Client: What is the target, and where does the binder sit?

Consultant: It is a DUF309 domain-containing protein from Leptospira. The site is mostly helical, with nonpolar patches among many charged and polar side chains. All structures and binding outcomes here are computed predictions, not measurements.

Client: The target sequence is: MEFDPEILAILEKVKQGDSDSSFGYAWEEGRKLYLKGRYFELHEVFEFQWKKETGGRRLLLHGWIQLAISLNKVFVKPNIRGSKMQAEKSKEKFLKLSETGELSAFGKDQTIDIIHYLEKLLSLFESEESWDLERIKELSLPEMQENAKELFSSSVFPRE

The starting design, a 91-residue minibinder, is: MRLSLKEIDAAFRAIARRAGIDEDEQDNYMAVSGRIKESELEEARRAYSEKHGLPEDFFDEFILIAIYFLVNRHGLDPAEIDEFIEMLKEQ

Folding the sequences together gives this model.
């Protein structure tokens, strides 16, 4: 078993139903993990939802998955090359997301803030074998919004 | 005979495509590194070095993580991993 029991319970609920029915739950649980610095578990929860997604919602989750892996390689299990690779891929996803036309004005602003964080993070990688880890750890982490629906135009989520 | 991360990534993607692993899933292969103990990586390095007659320093951490992903997440068999290692040697 690859998952601890707490995370397994979350994943079982994310697996049930279609992507629309589970998105809010997955986002909420992932955000709780983010706020606790549990970046590896965040990526696990988002990955299960991500597998069911398309379009801008898929790009959003993918960007957060890769950011979470990068942060895990900063704060939990330090790994210079892995953190850099994943931060670069995360930035790629958020840039693509910003180009989809699916984001609200608020969502565009939030995405720009995440991209700026990633640019600052990447600027502190000096080589494949060297980074300014103390300055990296001092960066203000990007905010993960409580309600993901606010990031998108009204047509991205089904109406009730 | 040390490969760059770019060379490792190219070989990894080639074998992952042959195995039918989705391109977006390929982008996440580094995620599994959080599940791998250092002792497991060292054991794998010795085993693959011995099996293929290559120096241990050929088996970069990223090669071992890629192998772990291919085997543990996607069930590739030893022959498919042998092919991956042959691709790496051709870089």
């Amino acid at each position: 078993m690859e998952f601890d029991p707490e995370i397994l319970a979350i994943l079982e609920k994310v697996k049930q139903g279609d992507s629309d029915s589970s998105f809010g739950y997955a986002w909420e649980e992932g955000r709780k993990l983010y706020l606790k610095g549990r970046y590896f578990e965040l990526h696990e929860v988002f990955e299960f939802q991500w597998k069911k997604e398309t379009g801008g919602r898929r790009l959003l989750l993918h960007g957060w998955i890769q950011l979470a892996i990068s942060l895990n390689k900063v704060f939990v299990k330090p790994n210079i090359r892995g953190s850099k690779m994943q931060a670069e891929k995360s930035k790629e996803k958020f840039l693509k997301l910003s180009e989809t036309g699916e984001l609200s004005a608020f969502g565009k602003d939030q995405t720009i803030d995440i991209i700026h964080y990633l640019e600052k993070l990447l600027s502190l990688f000096e080589s494949e074998e060297s980074w300014d880890l103390e300055r990296i750890k001092e960066l203000s982490l990007p905010e993960m919004q409580e309600n993901a629906k606010e990031l998108f135009s009204s047509s991205v989520f089904p109406r009730e | 005979m040390r490969l760059s991360l770019k060379e490792i990534d190219a070989a990894f993607r080639a074998i992952a495509r042959r195995a039918g692993i989705d391109e977006d899933e390929q982008d996440n292969y580094m995620a599994v590194s959080g599940r791998i103990k250092e002792s497991e990586l060292e054991e794998a390095r010795r085993a693959y070095s011995e099996k293929h007659g290559l120096p241990e320093d050929f088996f970069d951490e990223f090669i071992l993580i890629a192998i772990y992903f291919l085997v543990n997440r996607h069930g590739l068999d030893p022959a498919e991993i042998d092919e991956f290692i042959e691709m790496l040697k051709e870089q």

How does the first round, Arg35Met/Arg73Asp, fare?

Consultant: It scores below the start, which remains the incumbent, the best design so far. In binder helix 2, Arg35 forms a salt bridge with target Glu44 and touches Glu2 and Phe40; in helix 4, Arg73 pairs with target Glu47. The variant cannot be placed reliably, so its contacts are unknown. Losing two positive charges beside acidic residues probably hurts, but neither substitution can be blamed alone.

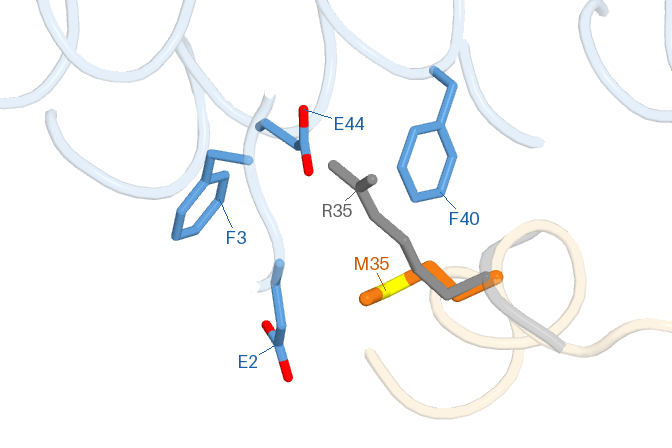
Arg35Met is laid onto the earlier pose, with the old side chain gray, the new one orange, and target Glu2, Phe3, Phe40 and Glu44 blue. Each close-up shows one of several predicted models, with close polar atoms joined by dashes; the text follows the consensus of the predictions, so the two can differ.

Client: What about Leu5Val, in helix 1?

Consultant: It is predicted to bind more weakly. Leucine rests against target Met85. Valine keeps that contact and adds target Arg81 and Glu128, including a backbone hydrogen bond to the latter, so the contacts do not explain the decline.

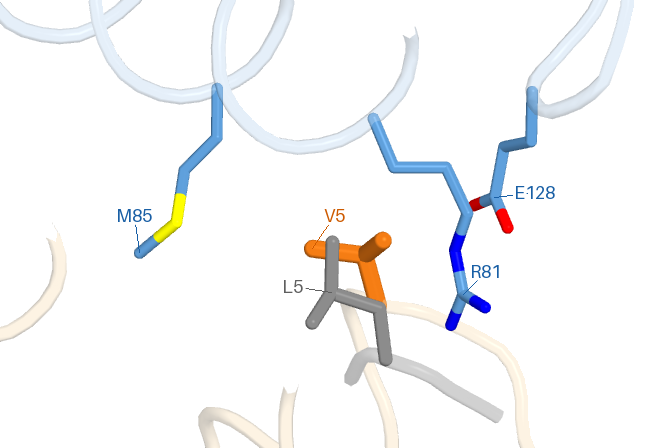
Leu5Val is shown with target Arg81, Met85 and Glu128.

Client: And Arg35Lys?

Consultant: It scores about level with the incumbent, so arginine stays. Lysine gives up target Glu2 and touches Met1, while preserving the Phe40 contact and the Glu44 salt bridge. A long, positively charged side chain of either kind seems to serve.

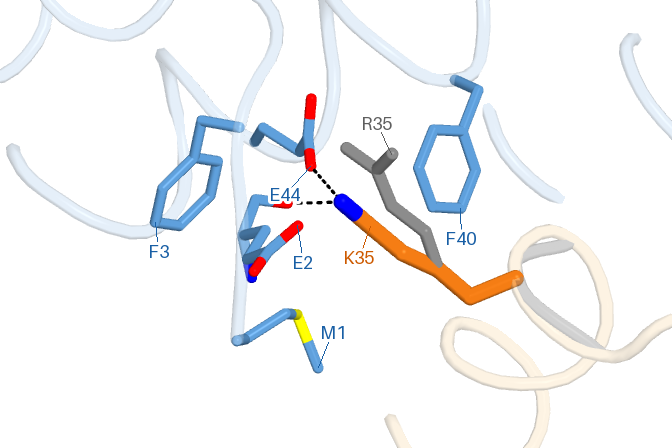
Arg35Lys is shown with target Met1, Glu2, Phe40 and Glu44.

Client: What does Met30Gln do in helix 2?

Consultant: It scores below the incumbent. Methionine lies against target Gln86, whereas glutamine only grazes Lys73, Met85 and Gln86. Binder Asn28 gains a hydrogen bond to target Gln66, but the new amide apparently sacrifices packing without finding a partner of its own.

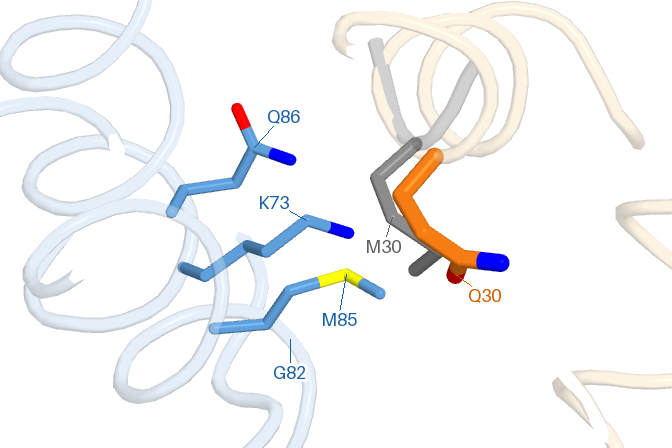
Met30Gln is shown with target Lys73, Met85 and Gln86.

Client: How about Phe62Asp, in helix 4?

Consultant: This variant is predicted to bind more tightly and becomes the incumbent. The phenyl ring lies across target Arg81, Gly82 and Met85. Aspartate stays against Arg81, forms a salt bridge with it and hydrogen-bonds to target Asn79, suggesting that this spot prefers a complementary charge to a ring. Binder Leu3 and Leu5 also gain contacts with Arg81, although the links from binder Asp22 to target Arg58 and binder Glu61 to target Asn79 disappear.

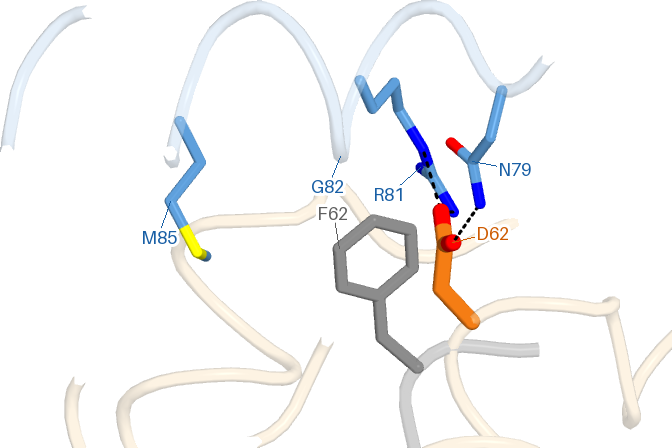
Phe62Asp is shown with target Asn79, Arg81, Gly82 and Met85.

Client: With Asp62 in the binder, what comes of Met30Gln?

Consultant: Now it scores above the incumbent and is carried forward. Here methionine already touches target Lys73 and Gln86, with a backbone hydrogen bond to Lys73. Glutamine retains these and adds another hydrogen bond to Lys73 and contact with target Gly82. Binder Asp27 also gains a hydrogen bond to target Gln66. Phe62Asp may have shifted the binder enough to give the amide a partner, a reminder that a substitution's value depends on its background.

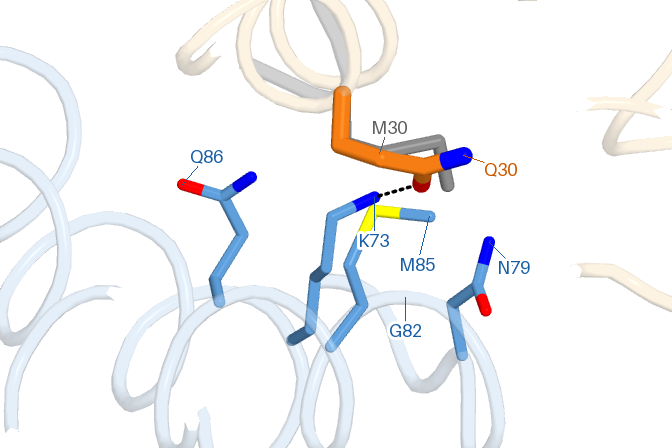
Met30Gln is shown with target Lys73, Gly82 and Gln86.

Client: And Gln30Arg at that same position?

Consultant: Predicted binding is far weaker. Glutamine hydrogen-bonds to target Lys73, while the arginine variant has no dependable placement to compare. A larger, positive side chain plausibly fits poorly beside that lysine.

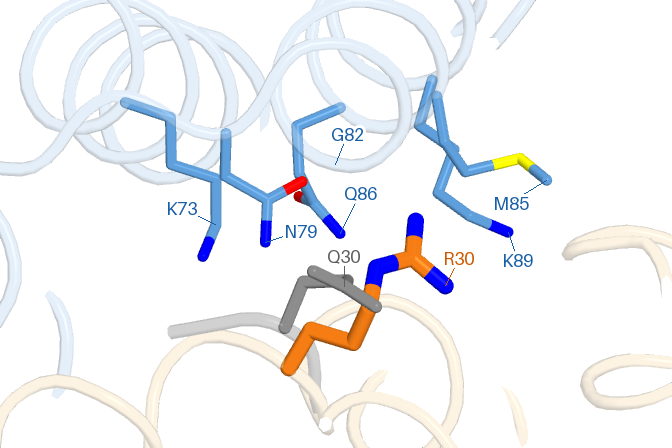
Gln30Arg is shown with target Lys73, Gln86 and Lys89.

Client: What happens with Glu25Asn, in helix 2?

Consultant: It scores far below the incumbent. At this stage the glutamate forms a salt bridge with target Lys51. The shorter, neutral asparagine leans on target Trp50 instead, and binder Arg35 loses contact with target Met1. The missing charge pair is a likely cause.

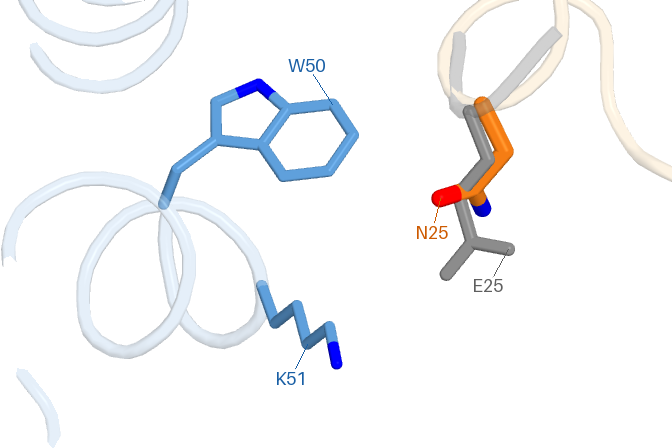
Glu25Asn is shown with target Trp50 and Lys51.

Client: How does the round with Arg35Val go?

Consultant: The variant is predicted to bind more weakly. Arginine spans target Met1, Phe3 and Phe40 and pairs with Glu44; valine keeps only Phe40. Given that lysine is tolerated earlier, reach and positive charge appear to be what valine lacks.

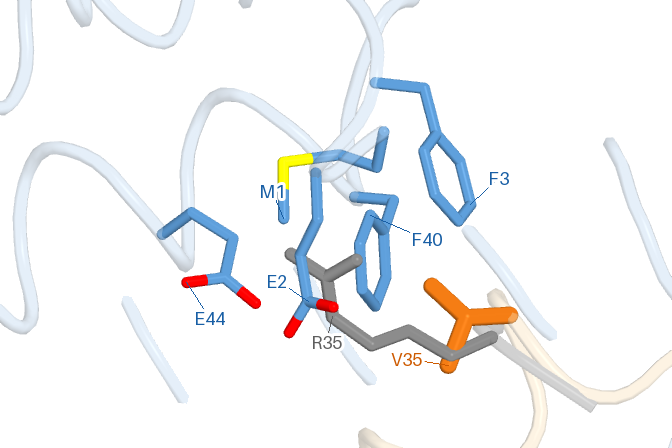
Arg35Val is shown with target Met1, Phe3, Phe40 and Glu44.

Client: What does Leu5Val do on the current incumbent?

Consultant: Again it scores below. Leucine touches target Arg81 and Met85, and valine keeps both while adding a backbone hydrogen bond to target Glu128. Binder Asp9 loses its contact with Met85, but the contacts offer no clear explanation covering both rounds. Valine's lower tendency to form helices could contribute.

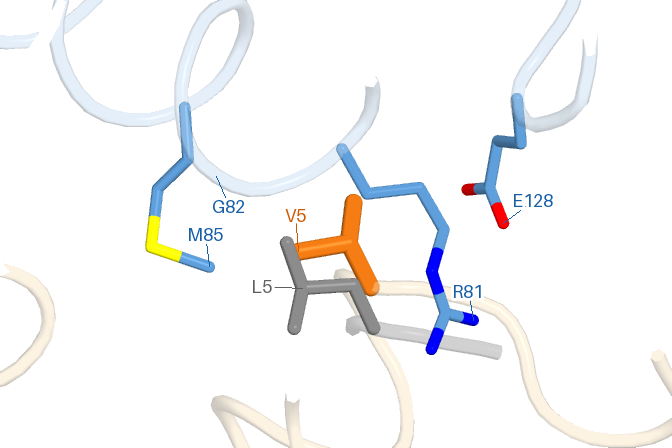
Leu5Val is shown with target Arg81, Gly82, Met85 and Glu128.

Client: What about Tyr29Trp/Ala31Gly, both in helix 2?

Consultant: The pair is predicted to bind more tightly, and both enter the incumbent. Tyrosine sits against target Met85, which tryptophan only brushes. Alanine contacts target His43 and Ile69, while glycine just skims those and Phe40. Direct packing thus decreases, but binder Asn28 gains a hydrogen bond to target Glu47. The helix may settle differently, though neither substitution can take the credit alone.

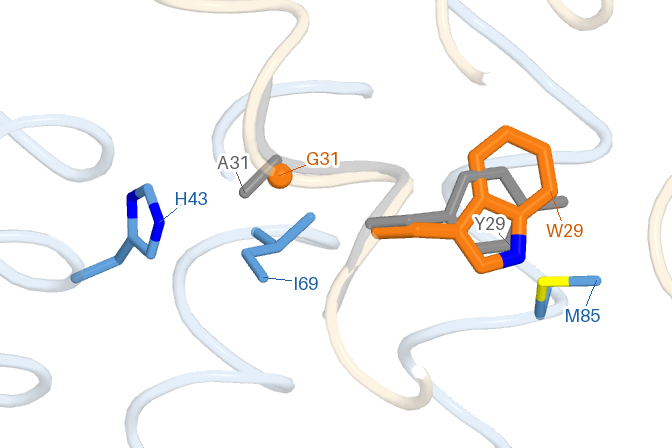
Tyr29Trp/Ala31Gly is shown with target His43, Ile69 and Met85.

Client: And Gly34Val, further along that helix?

Consultant: It falls far below the incumbent. Glycine lightly touches target Met1, Phe40, Asn72 and Lys77, whereas valine makes fuller contact with Phe40 and Asn72. Added packing does not itself explain the drop; perhaps a branched side chain crowds this close approach.

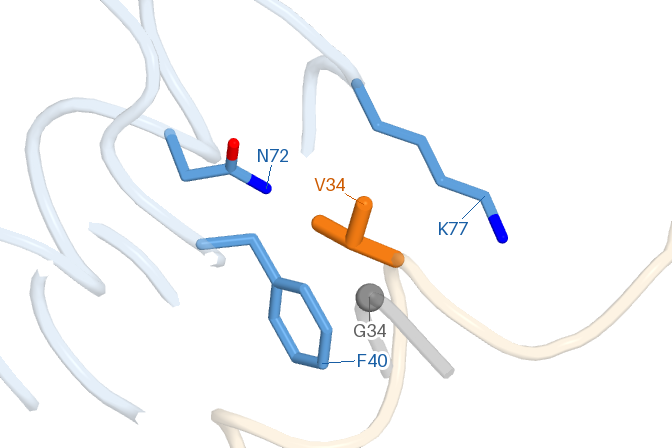
Gly34Val is shown with target Phe40, Asn72 and Lys77.

Client: What comes of Asn28Leu, also in helix 2?

Consultant: Predicted binding is essentially unchanged, and asparagine stays. Its hydrogen bonds to target Glu47, His62 and Gln66 give way to leucine's packing against Trp50, Ile65 and Gln66. Binder Asp27 meanwhile picks up a hydrogen bond to target His62. The gains seem to offset the losses on this partly polar, partly nonpolar surface.

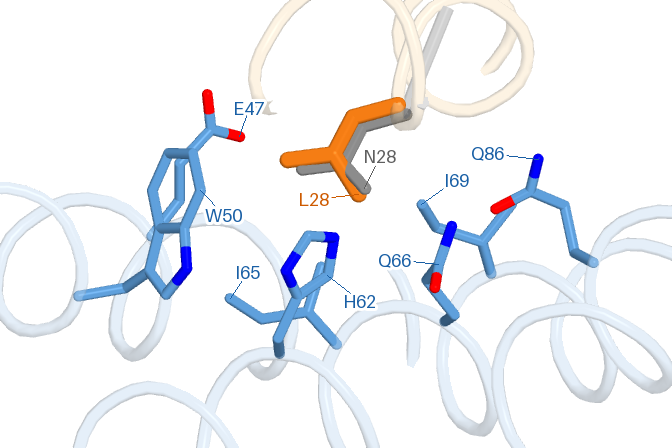
Asn28Leu is shown with target Glu47, Trp50, His62, Ile65 and Gln66.

Client: How does Asp24Ala/Gln30Ala compare?

Consultant: It is predicted to bind far more weakly. In helix 2, binder Asp24 pairs with target Arg58 and touches Trp50 and His62; alanine retains only Trp50. At binder position 30, alanine keeps the backbone hydrogen bond to target Lys73 and contact with Gln86, but loses glutamine's other interactions. Binder Asp27 gains a backbone hydrogen bond to target Lys89, while binder Asp9 leaves target Met85. Removing two polar anchors probably accounts for the drop, in unknown shares.

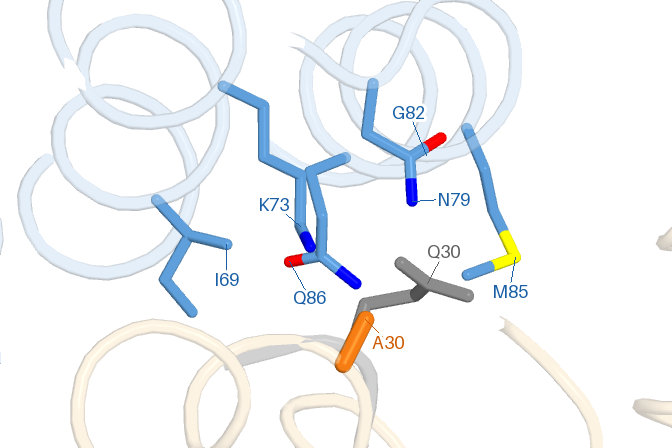
Gln30Ala is shown with target Lys73, Gly82 and Gln86.

Client: And Leu5Pro/Ile36Trp?

Consultant: That scores far below the incumbent. Proline touches target Arg81 and Glu128 but lacks leucine's Met85 contact and its current backbone hydrogen bond to Glu128. Binder Asp9 also loses Met85. In a binder loop, Ile36 has a backbone hydrogen bond to target Lys77, which tryptophan hardly contacts. Proline cannot donate a backbone hydrogen bond and may disturb helix 1, but either substitution could be responsible.

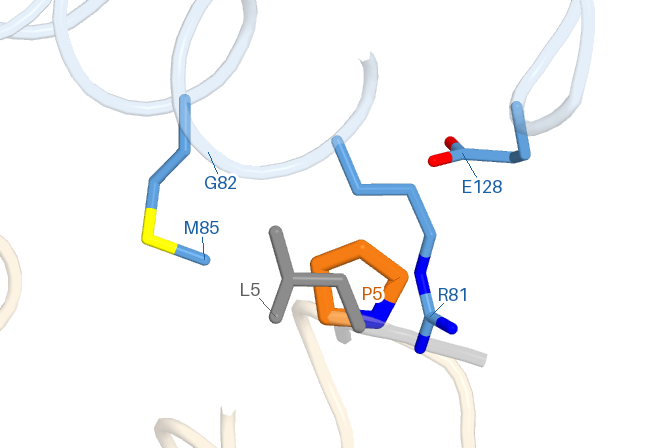
Leu5Pro is shown with target Arg81, Met85 and Glu128.

Client: What happens with Gly31Asp/Arg73Gln?

Consultant: Weaker binding is predicted. Aspartate meets target His43 and Ile69 more fully than glycine and hydrogen-bonds to Gln86, but brings a negative charge near target Glu47. Glutamine loses arginine's salt bridge to Glu47 and finds no lasting partner. Binder Arg35 gains a bridge to that glutamate, yet binder Asn28 loses its bond there, and binder Asp27 loses backbone hydrogen bonds to target Gln66 and Gln86. Together the substitutions probably worsen the charge balance around Glu47.

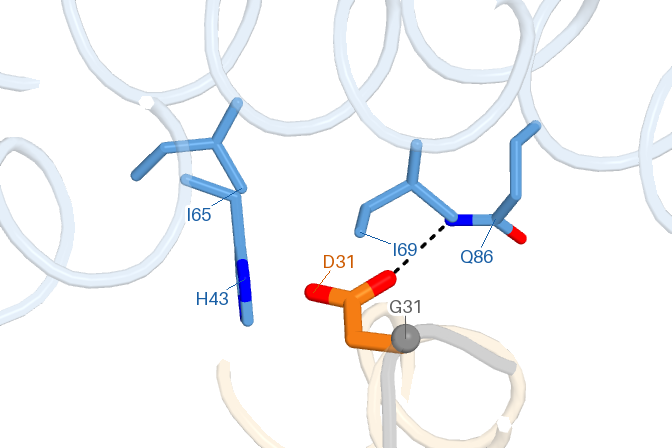
Gly31Asp is shown with target His43, Ile69 and Gln86.

Client: Which design is best overall?

Consultant: The one carrying Tyr29Trp/Met30Gln/Ala31Gly/Phe62Asp, which scores far above the start and has a confidently modelled interface. Its sequence is: MRLSLKEIDAAFRAIARRAGIDEDEQDNWQGVSGRIKESELEEARRAYSEKHGLPEDFFDEDILIAIYFLVNRHGLDPAEIDEFIEMLKEQ

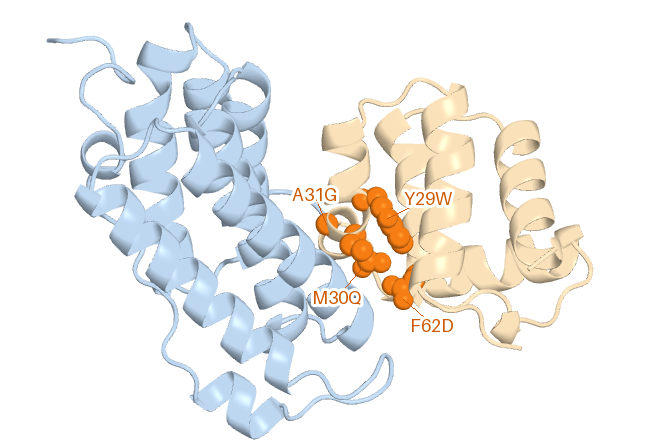
The final complex is shown with the target pale blue, the binder pale orange and the side chains that differ from the start as orange spheres.

Client: So what does this target want from a binder?

Consultant: The predictions favor a largely polar interface centred on binder helix 2, with charges matched locally. Acidic side chains suit binder positions 24, 25 and 27: Asp24 meets target Arg58, Glu25 can reach target Lys51, and Asp27 meets target Lys89 and Lys93. Binder Asp60 and Asp62 both pair with target Arg81. Long, positive side chains suit the target's acidic patch, with arginine or lysine at binder position 35 facing Glu44, and arginine at 73 facing Glu47.

Between these, the predictions favor glutamine at binder position 30 for target Lys73, once Asp62 is present. Binder position 28 accepts asparagine or leucine, 5 prefers leucine beside target Met85, and 34 prefers glycine to valine. Binder Trp29 and Gly31 are supported only as a pair.

They argue against arginine at binder position 30, asparagine at 25, and valine at 5, 34 or 35, and against combinations that strip polar anchors, break backbone hydrogen bonds or make the binder more negative near target Glu47.